Q: What are the starting sequences?

A: The target, a TIR domain-containing protein from Clostridium: MKTYNIFISHAWDYNSDYYRLVEKLKNEPYFYFKNYSVPEHDALKTKTDKELEEALYRQIAPVSAVLIIAGMYYNHRKWIQKEIEIAQFYNKPIIVIKPWGAERLPSELNNFVQVNWQINSIVNAIKTYS

The binder, an antibody Fv: VH: EVQLVQSGPELKKPGASVKVSCKASGYNFATHGINWVRQAPGQGLEWMGWISGLTGVPTYADDFKGRFVFSLDTSVSTAYLQISSLKAEDTAVYYCERGGRGSNWGQGTLVTVSS VL: DIQVTQSPSSLSASVGDRVTITCITSTDAGDRLNWYQQKPGKVPKLLISGANILQPGVPSRFSGSGSGTDFTLTISSLQPEDVATYYCLQLGPFPFTFGQGTKVEIK

Predicted structure:
């Protein structure tokens, strides 16, 4: 039985797309994961950008894969780019989850591995690239 | 096949500058960062820092802040290392490396600094 | 400032011997430690990533173990082509730091 250590893009704004993905992963039978995106108790309150960035290093360093929610990118470009940079720094697999519906994929993300908002595709990519 | 091809050897005098290139092929340049590693003659490996292929933002180890500059030209999938105010102790082989599965190294560029 | 100490600094062993190289970090690196081989006149080659993940094309006589601060590279049966200098690289806390290297020779 393998447990996958996963970072999910959140840009420190844990919105409905983030929670929807977490729930899809939790509900997938025979798929076991740890969510390293969970903030430290004090991380969000009065933290500086430097302190938040340092927290991302700690969150991403131990994971087996990084999931990027592309639908969040344009509204959170700064922080999602930082999450991608840190994933690149640690040589982590990066899996982009395409925007749902008619939303366009941000062009900066075109060259990463991409999957649809389908739980089977997401889990298969995690298993393949981890 | 991923390849990193570096520019040829350089012979410089103290105080000059040098720019080493590292041309990447066989993958999308934006998806990975490039590490720079130094090896002085007869010595071990020394991690200098890295640069993001997505953003072009460099990060340096403390001993390499200042005279060492990493940059990219994404239009030709090439990373650069520039060293200014060269000193004799800068004599070394400089490697570029793309991490990840299997790791890929450039062939190295010998920079010799002598009076 | 992170210290990474390899031991021994050099060794000489016979073909078929079991060889063990250790790498001790001054700071907890988790499992984020790589092992590299550099043969004379060649570029470094990644052997082991993540403390114990053997890279494609690397002979199975190579293995890695450890976590935290203490790591080991083992060559179960030394072969003539294994003459090289071996380096560990800690990839936990910044900055990434190489060990000083271990030179392996045949008696």
């Amino acid at each position: 039985m393998k447990t996958y250590n996963i970072f999910i893009s959140h840009a420190w704004d844990y919105n409905s797309d983030y929670y929807r993905l977490v729930e899809k992963l939790k509900n997938e039978p025979y798929f076991y994961f740890k969510n390293y995106s969970v903030p430290e108790h004090d991380a969000l309150k009065t933290k500086t950008d430097k302190e938040l960035e340092e927290a991302l290093y700690r969150q991403i360093a131990p994971v087996s894969a990084v999931l990027i929610i592309a639908g969040m990118y344009y509204n959170h470009r700064k922080w999602i780019q930082k999450e991608i940079e840190i994933a690149q720094f640690y040589n982590k697999p990066i899996i982009v989850i395409k925007p749902w519906g008619a939303e366009r994929l941000p062009s900066e993300l075109n060259n990463f591995v991409q999957v649809n908002w389908q739980i089977n595709s997401i889990v298969n990519a995690i298993k393949t690239y981890s | 096949e991923v390849q990193l091809v570096q520019s040829g050897p350089e012979l410089k005098k103290p105080g000059a500058s040098v720019k080493v290139s590292c041309k990447a092929s066989g993958y999308n340049f934006a998806t990975h960062g490039i590490n720079w590693v130094r090896q002085a003659p007869g010595q071990g490996l020394e991690w200098m820092g890295w640069i993001s292929g997505l953003t072009g933002v460099p990060t340096y180890a403390d001993d390499f802040k200042g005279r060492f500059v990493f940059s990219l030209d994404t239009s030709v999938s090439t990373a650069y290392l520039q060293i200014s105010s060269l000193k004799a102790e800068d004599t070394a082989v400089y490697y570029c490396e793309r991490g990840g599965r299997g790791s890929n190294w450039g062939q190295g560029t010998l920079v010799t600094v002598s009076s | 400032d992170i210290q990474v100490t390899q031991s021994p600094s050099s060794l000489s062993a016979s073909v078929g011997d079991r060889v063990t190289i250790t790498c001790i970090t001054s700071t907890d690196a988790g499992d984020r430690l790589n092992w590299y081989q550099q043969k004379p006149g060649k570029v470094p080659k990644l052997l082991i990533s993540g403390a114990n993940i053997l890279q494609p094309g690397v002979p199975s006589r190579f293995s890695g173990s450890g976590s935290g601060t203490d790591f080991t590279l083992t060559i179960s049966s030394l072969q003539p082509e294994d003459v090289a200098t071996y380096y560990c690289l800690q990839l936990g806390p910044f900055p990434f730091t190489f060990g000083q290297g271990t030179k392996v020779e045949i008696k």

Q: Where do they meet?

A: Mainly along the target's helical stretch from Q81 to Y90, and at loop residues N91, N111 and F112. Binder residues are marked HC (heavy chain) or LC (light chain), and numbering is sequential along each chain. Every structure and binding effect here is inferred by computation, not observed. Each round is compared with the incumbent, the best design so far.

Q: What does HC T31Y do? In CDR-H1, the threonine packs against target N111 and F112, and its backbone hydrogen-bonds to target Q88.

A: It is predicted to be strongly deleterious. No reliable pose emerges, perhaps because an aromatic ring is too large for this spot.

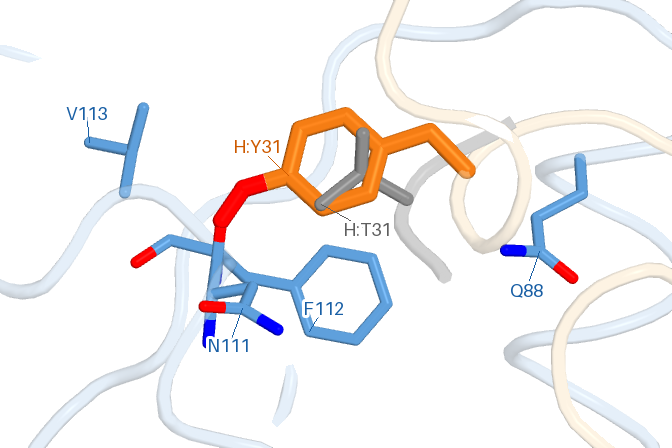
HC T31Y near target Q88, N111 and F112, with the old side chain gray, the new one orange and target residues blue. These views use one predicted model apiece and draw its polar contacts as dashes; some don't hold up in repeat predictions, and the text doesn't count them.

Q: And HC G53R/T55N/G100F? HC G53 grazes target Q88, HC T55 touches target Q81 and hydrogen-bonds to E85, and the HC G100 backbone bonds to target N91.

A: The trio scores far below the incumbent. Its placement is uncertain. Enlarging either glycine could crowd the interface, but no single mutation can be blamed.

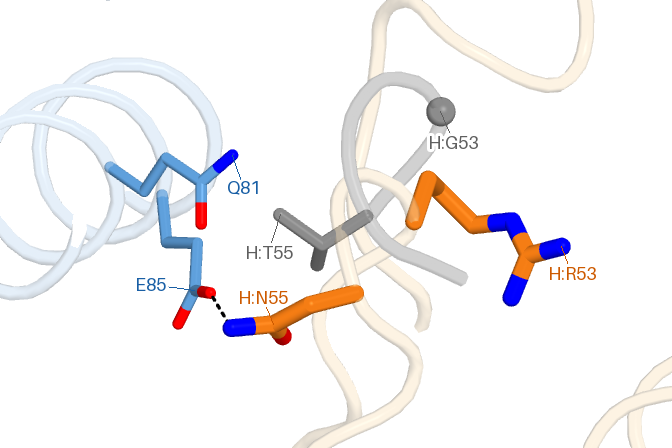
HC T55N and G53R beside target Q81 and E85.

Q: What about HC R101Q, in CDR-H3, where the arginine has no lasting target contact?

A: The calculation strongly disfavors it. The complex cannot be modelled with confidence, which the contacts do not explain. The arginine might support its loop or complement the site's acidic residues from a distance.

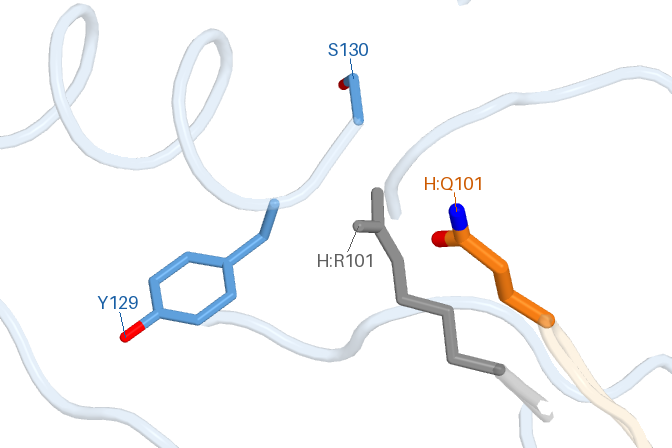
HC R101Q with target Y129 and S130.

Q: How does HC T31V/S52T with LC F96M fare? Alongside HC T31's contacts, HC S52 touches target E85 and hydrogen-bonds to Q88, while LC F96 rests on target F89 and Y90.

A: The modelled interface deteriorates sharply. No dependable pose remains. Losing a hydroxyl, adding a branch or removing an aromatic ring could each be responsible.

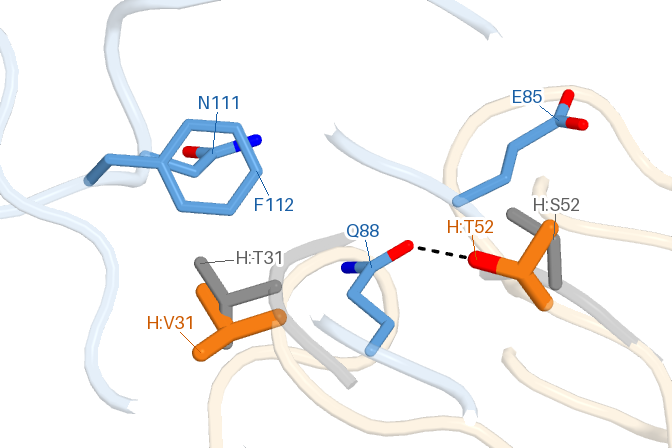
HC T31V and S52T among target E85, Q88, N111 and F112.

Q: What if HC T31H puts histidine in the place beside target Q88, N111 and F112?

A: It scores far below the incumbent. Again the docking is unresolved. With tyrosine, this suggests that rings fit poorly where the compact threonine sits.

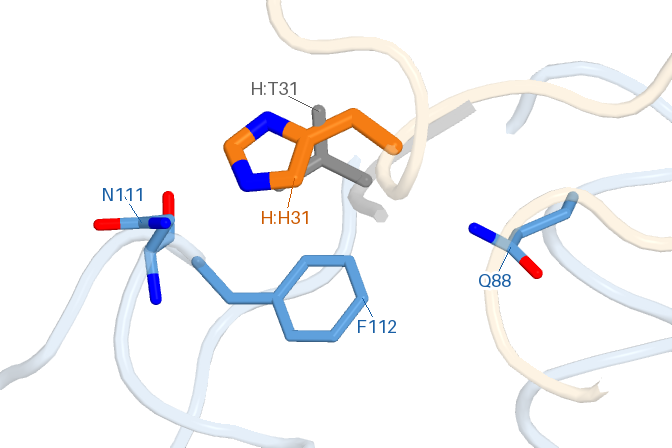
HC T31H beside target Q88, N111 and F112.

Q: What of HC N28T/A30Q/S52Y? HC N28 packs against and hydrogen-bonds to target N111; the HC A30 backbone and HC S52 both bond to target Q88.

A: The set is predicted to be highly deleterious. It yields no trustworthy structure. Added bulk around target Q88 is a plausible cause, though the mutations cannot be separated.

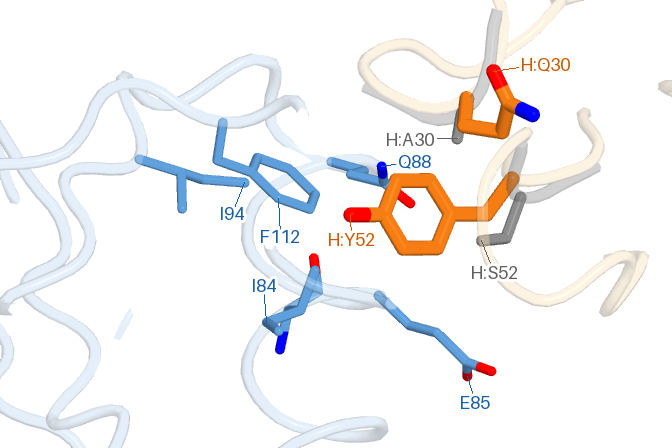
HC S52Y and A30Q near target E85, Q88 and F112, with the variant laid onto the earlier pose.

Q: And HC S52Q alone, replacing that serine against target E85 and Q88?

A: It is heavily disfavored by the calculation. The binder finds no settled position. Glutamine can hydrogen-bond too, so size is the likelier problem; every replacement tried here is larger than serine.

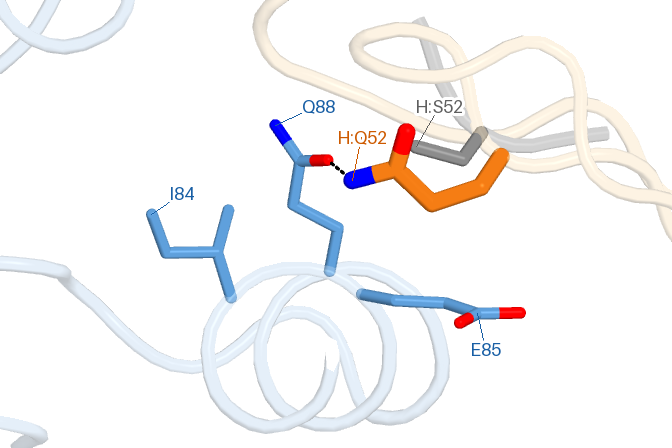
HC S52Q near target I84, E85 and Q88.

Q: In CDR-L1, arginine lies against target A61. What does LC R32S do?

A: The modelled interface deteriorates badly. There is no firm pose to inspect, but serine may be too short to reach the target.

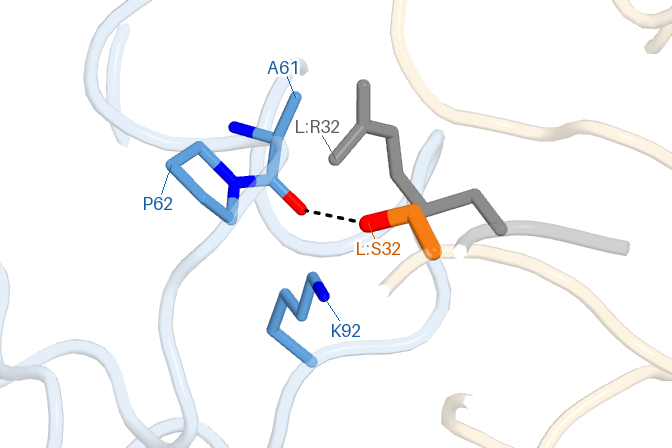
LC R32S with target A61, P62 and K92.

Q: What about LC F94R, in CDR-L3, where phenylalanine packs against target F89?

A: It is predicted to be strongly beneficial and becomes the incumbent. The arginine still touches target F89, lies along Y57 and forms a salt bridge with E54. Its long side chain probably preserves packing while delivering a positive charge to an acidic patch.

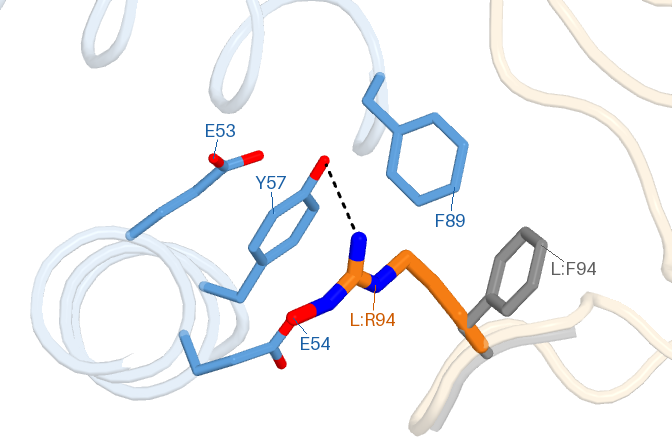
LC F94R with target E53, E54, Y57 and F89.

Q: On that background, how does HC N28Y/V57D/G99R do? HC N28 bonds to target N111, HC V57 packs against target E85, and HC G99 brushes target N91.

A: It scores far below the new incumbent. No convincing pose results. Aspartate might repel target E85, or the two larger residues might clash.

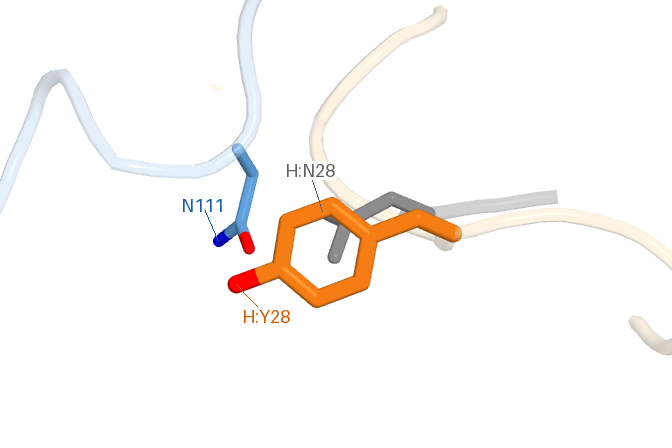
HC N28Y near target N111, with the variant laid onto the earlier pose.

Q: And LC P95L? This CDR-L3 proline makes no consistent target contact.

A: The modelled interface improves, and the mutation is carried forward. Leucine only skims target F89, but neighboring LC R94 adds a salt bridge to target E53 while leaving F89. HC V57 loses its packing on target E85, and LC G92 its backbone bond to target Y90. Removing proline's constraint may let the loop aim the arginine at both glutamates.

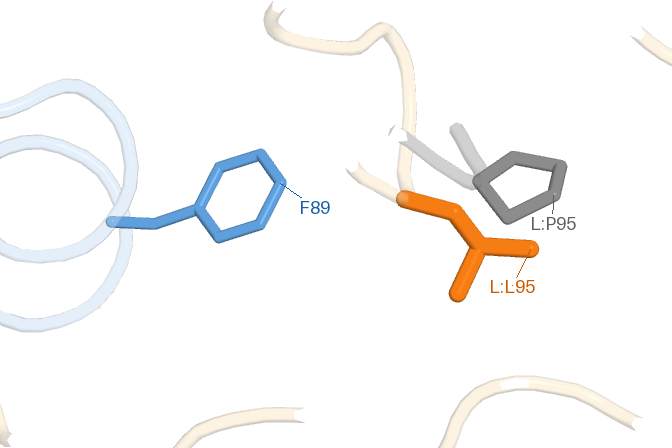
LC P95L beside target F89.

Q: What happens with HC L54F, where the CDR-H2 leucine packs against target I84?

A: It is predicted to be neutral, so leucine stays. The ring reaches target Y73, Q81, I84, E108, L109 and F112. There is evidently room in the model, but broader contact brings no clear gain.

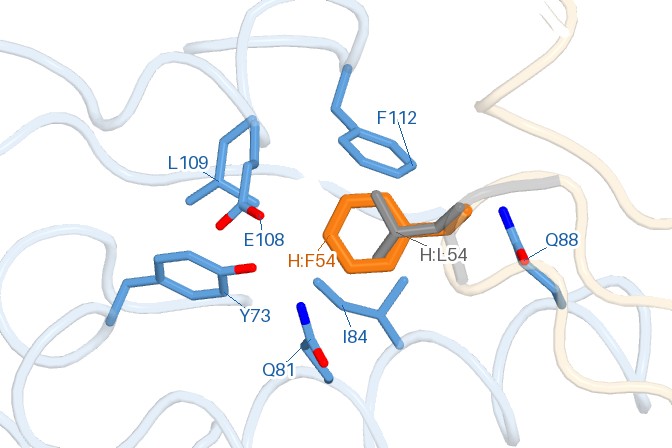
HC L54F among target Y73, Q81, I84, E108, L109 and F112.

Q: And HC V57S, with the valine now only grazing target E85?

A: It scores about level with the incumbent and is not kept. Serine makes the same faint contact, which suggests a peripheral position. Elsewhere, HC N28 loses a hydrogen bond to target N111.

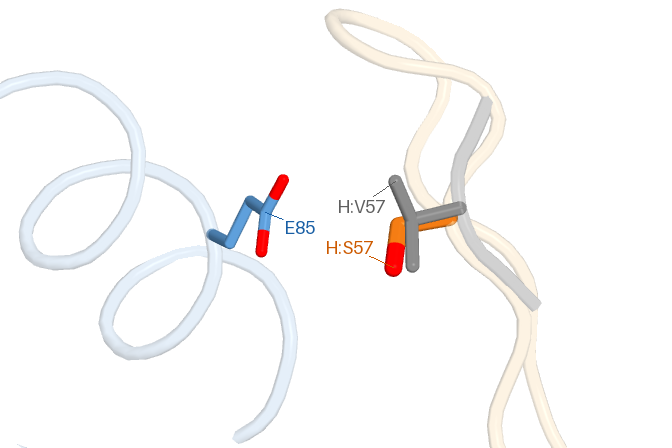
HC V57S near target E85.

Q: What about HC A30T with LC R32N/F96W? The HC A30 backbone bonds to target Q88, LC R32 touches target A61 and Y90, and LC F96 packs against target F89.

A: The calculation favors the combination, which becomes the incumbent. HC T30 keeps the backbone bond. LC N32 packs against target Y90 and hydrogen-bonds to K92 and the A61 backbone. LC W96 touches target F89 and N91 and bonds to the F89 backbone, as phenylalanine's side chain cannot. HC L54 gains packing on target Q81 and LC L91 on target Y90, while HC N28 loses a bond to target N111. The new polar contacts may explain the gain, but no mutation is isolated.

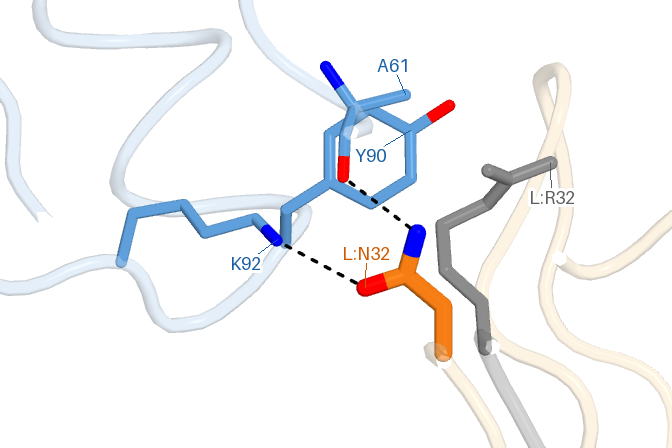
LC R32N with target A61, Y90 and K92.

Q: How does HC G33V fare, at a CDR-H1 glycine just touching target Q88?

A: It is predicted to be severely deleterious. Valine packs against target E85 and its backbone bonds to Q88, and HC R101 gains contact with target P93. However, target Q88 loses its bond to HC T30 and its packing with HC W50, and LC W96 leaves target N91. The added bulk seems to displace better contacts.

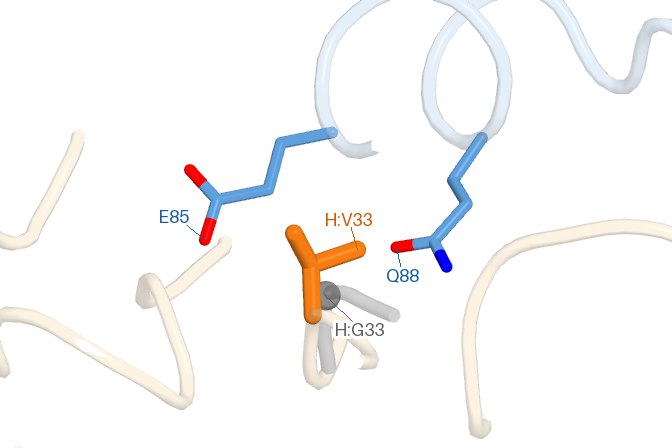
HC G33V near target E85 and Q88, with the old binder laid onto the new pose.

Q: Which design is best overall?

A: The one carrying HC A30T and LC R32N/F94R/P95L/F96W. It scores far above the start and has a confidently predicted interface.

Its sequence: VH: EVQLVQSGPELKKPGASVKVSCKASGYNFTTHGINWVRQAPGQGLEWMGWISGLTGVPTYADDFKGRFVFSLDTSVSTAYLQISSLKAEDTAVYYCERGGRGSNWGQGTLVTVSS VL: DIQVTQSPSSLSASVGDRVTITCITSTDAGDNLNWYQQKPGKVPKLLISGANILQPGVPSRFSGSGSGTDFTLTISSLQPEDVATYYCLQLGPRLWTFGQGTKVEIK

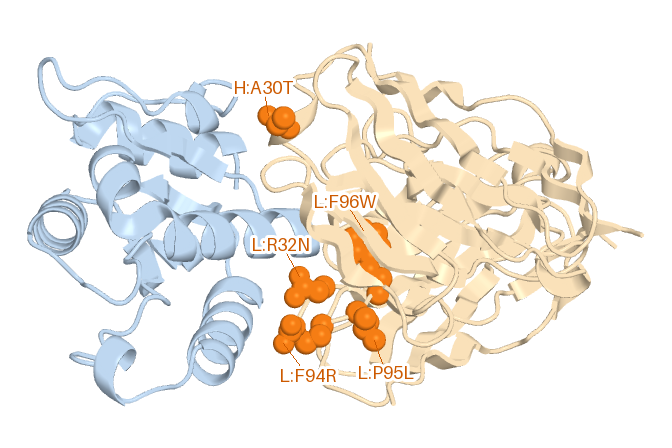
The final complex, with the target pale blue, the binder pale orange and side chains that differ from the start as orange spheres.

Q: What does this target want from a binder?

A: The predictions favor small residues around target Q88: threonine at HC 31, serine at HC 52 and glycine at HC 33. HC T55 bonds to target E85, HC N28 meets target N111, and the HC G100 backbone bonds to target N91. Tryptophans at HC 47, HC 50 and LC 96 pack around target F89.

The clearest predicted gain comes from a long, positive side chain at LC 94, which reaches both target E53 and E54 once leucine replaces the adjacent proline. Asparagine at LC 32 suits target A61 and K92, though it is favored only as part of a combination.

The calculations argue against rings at HC 31, extra bulk at HC 33 or 52, serine at LC 32 and glutamine in place of HC R101. HC 54 and 57 tolerate phenylalanine and serine, respectively, without predicted benefit.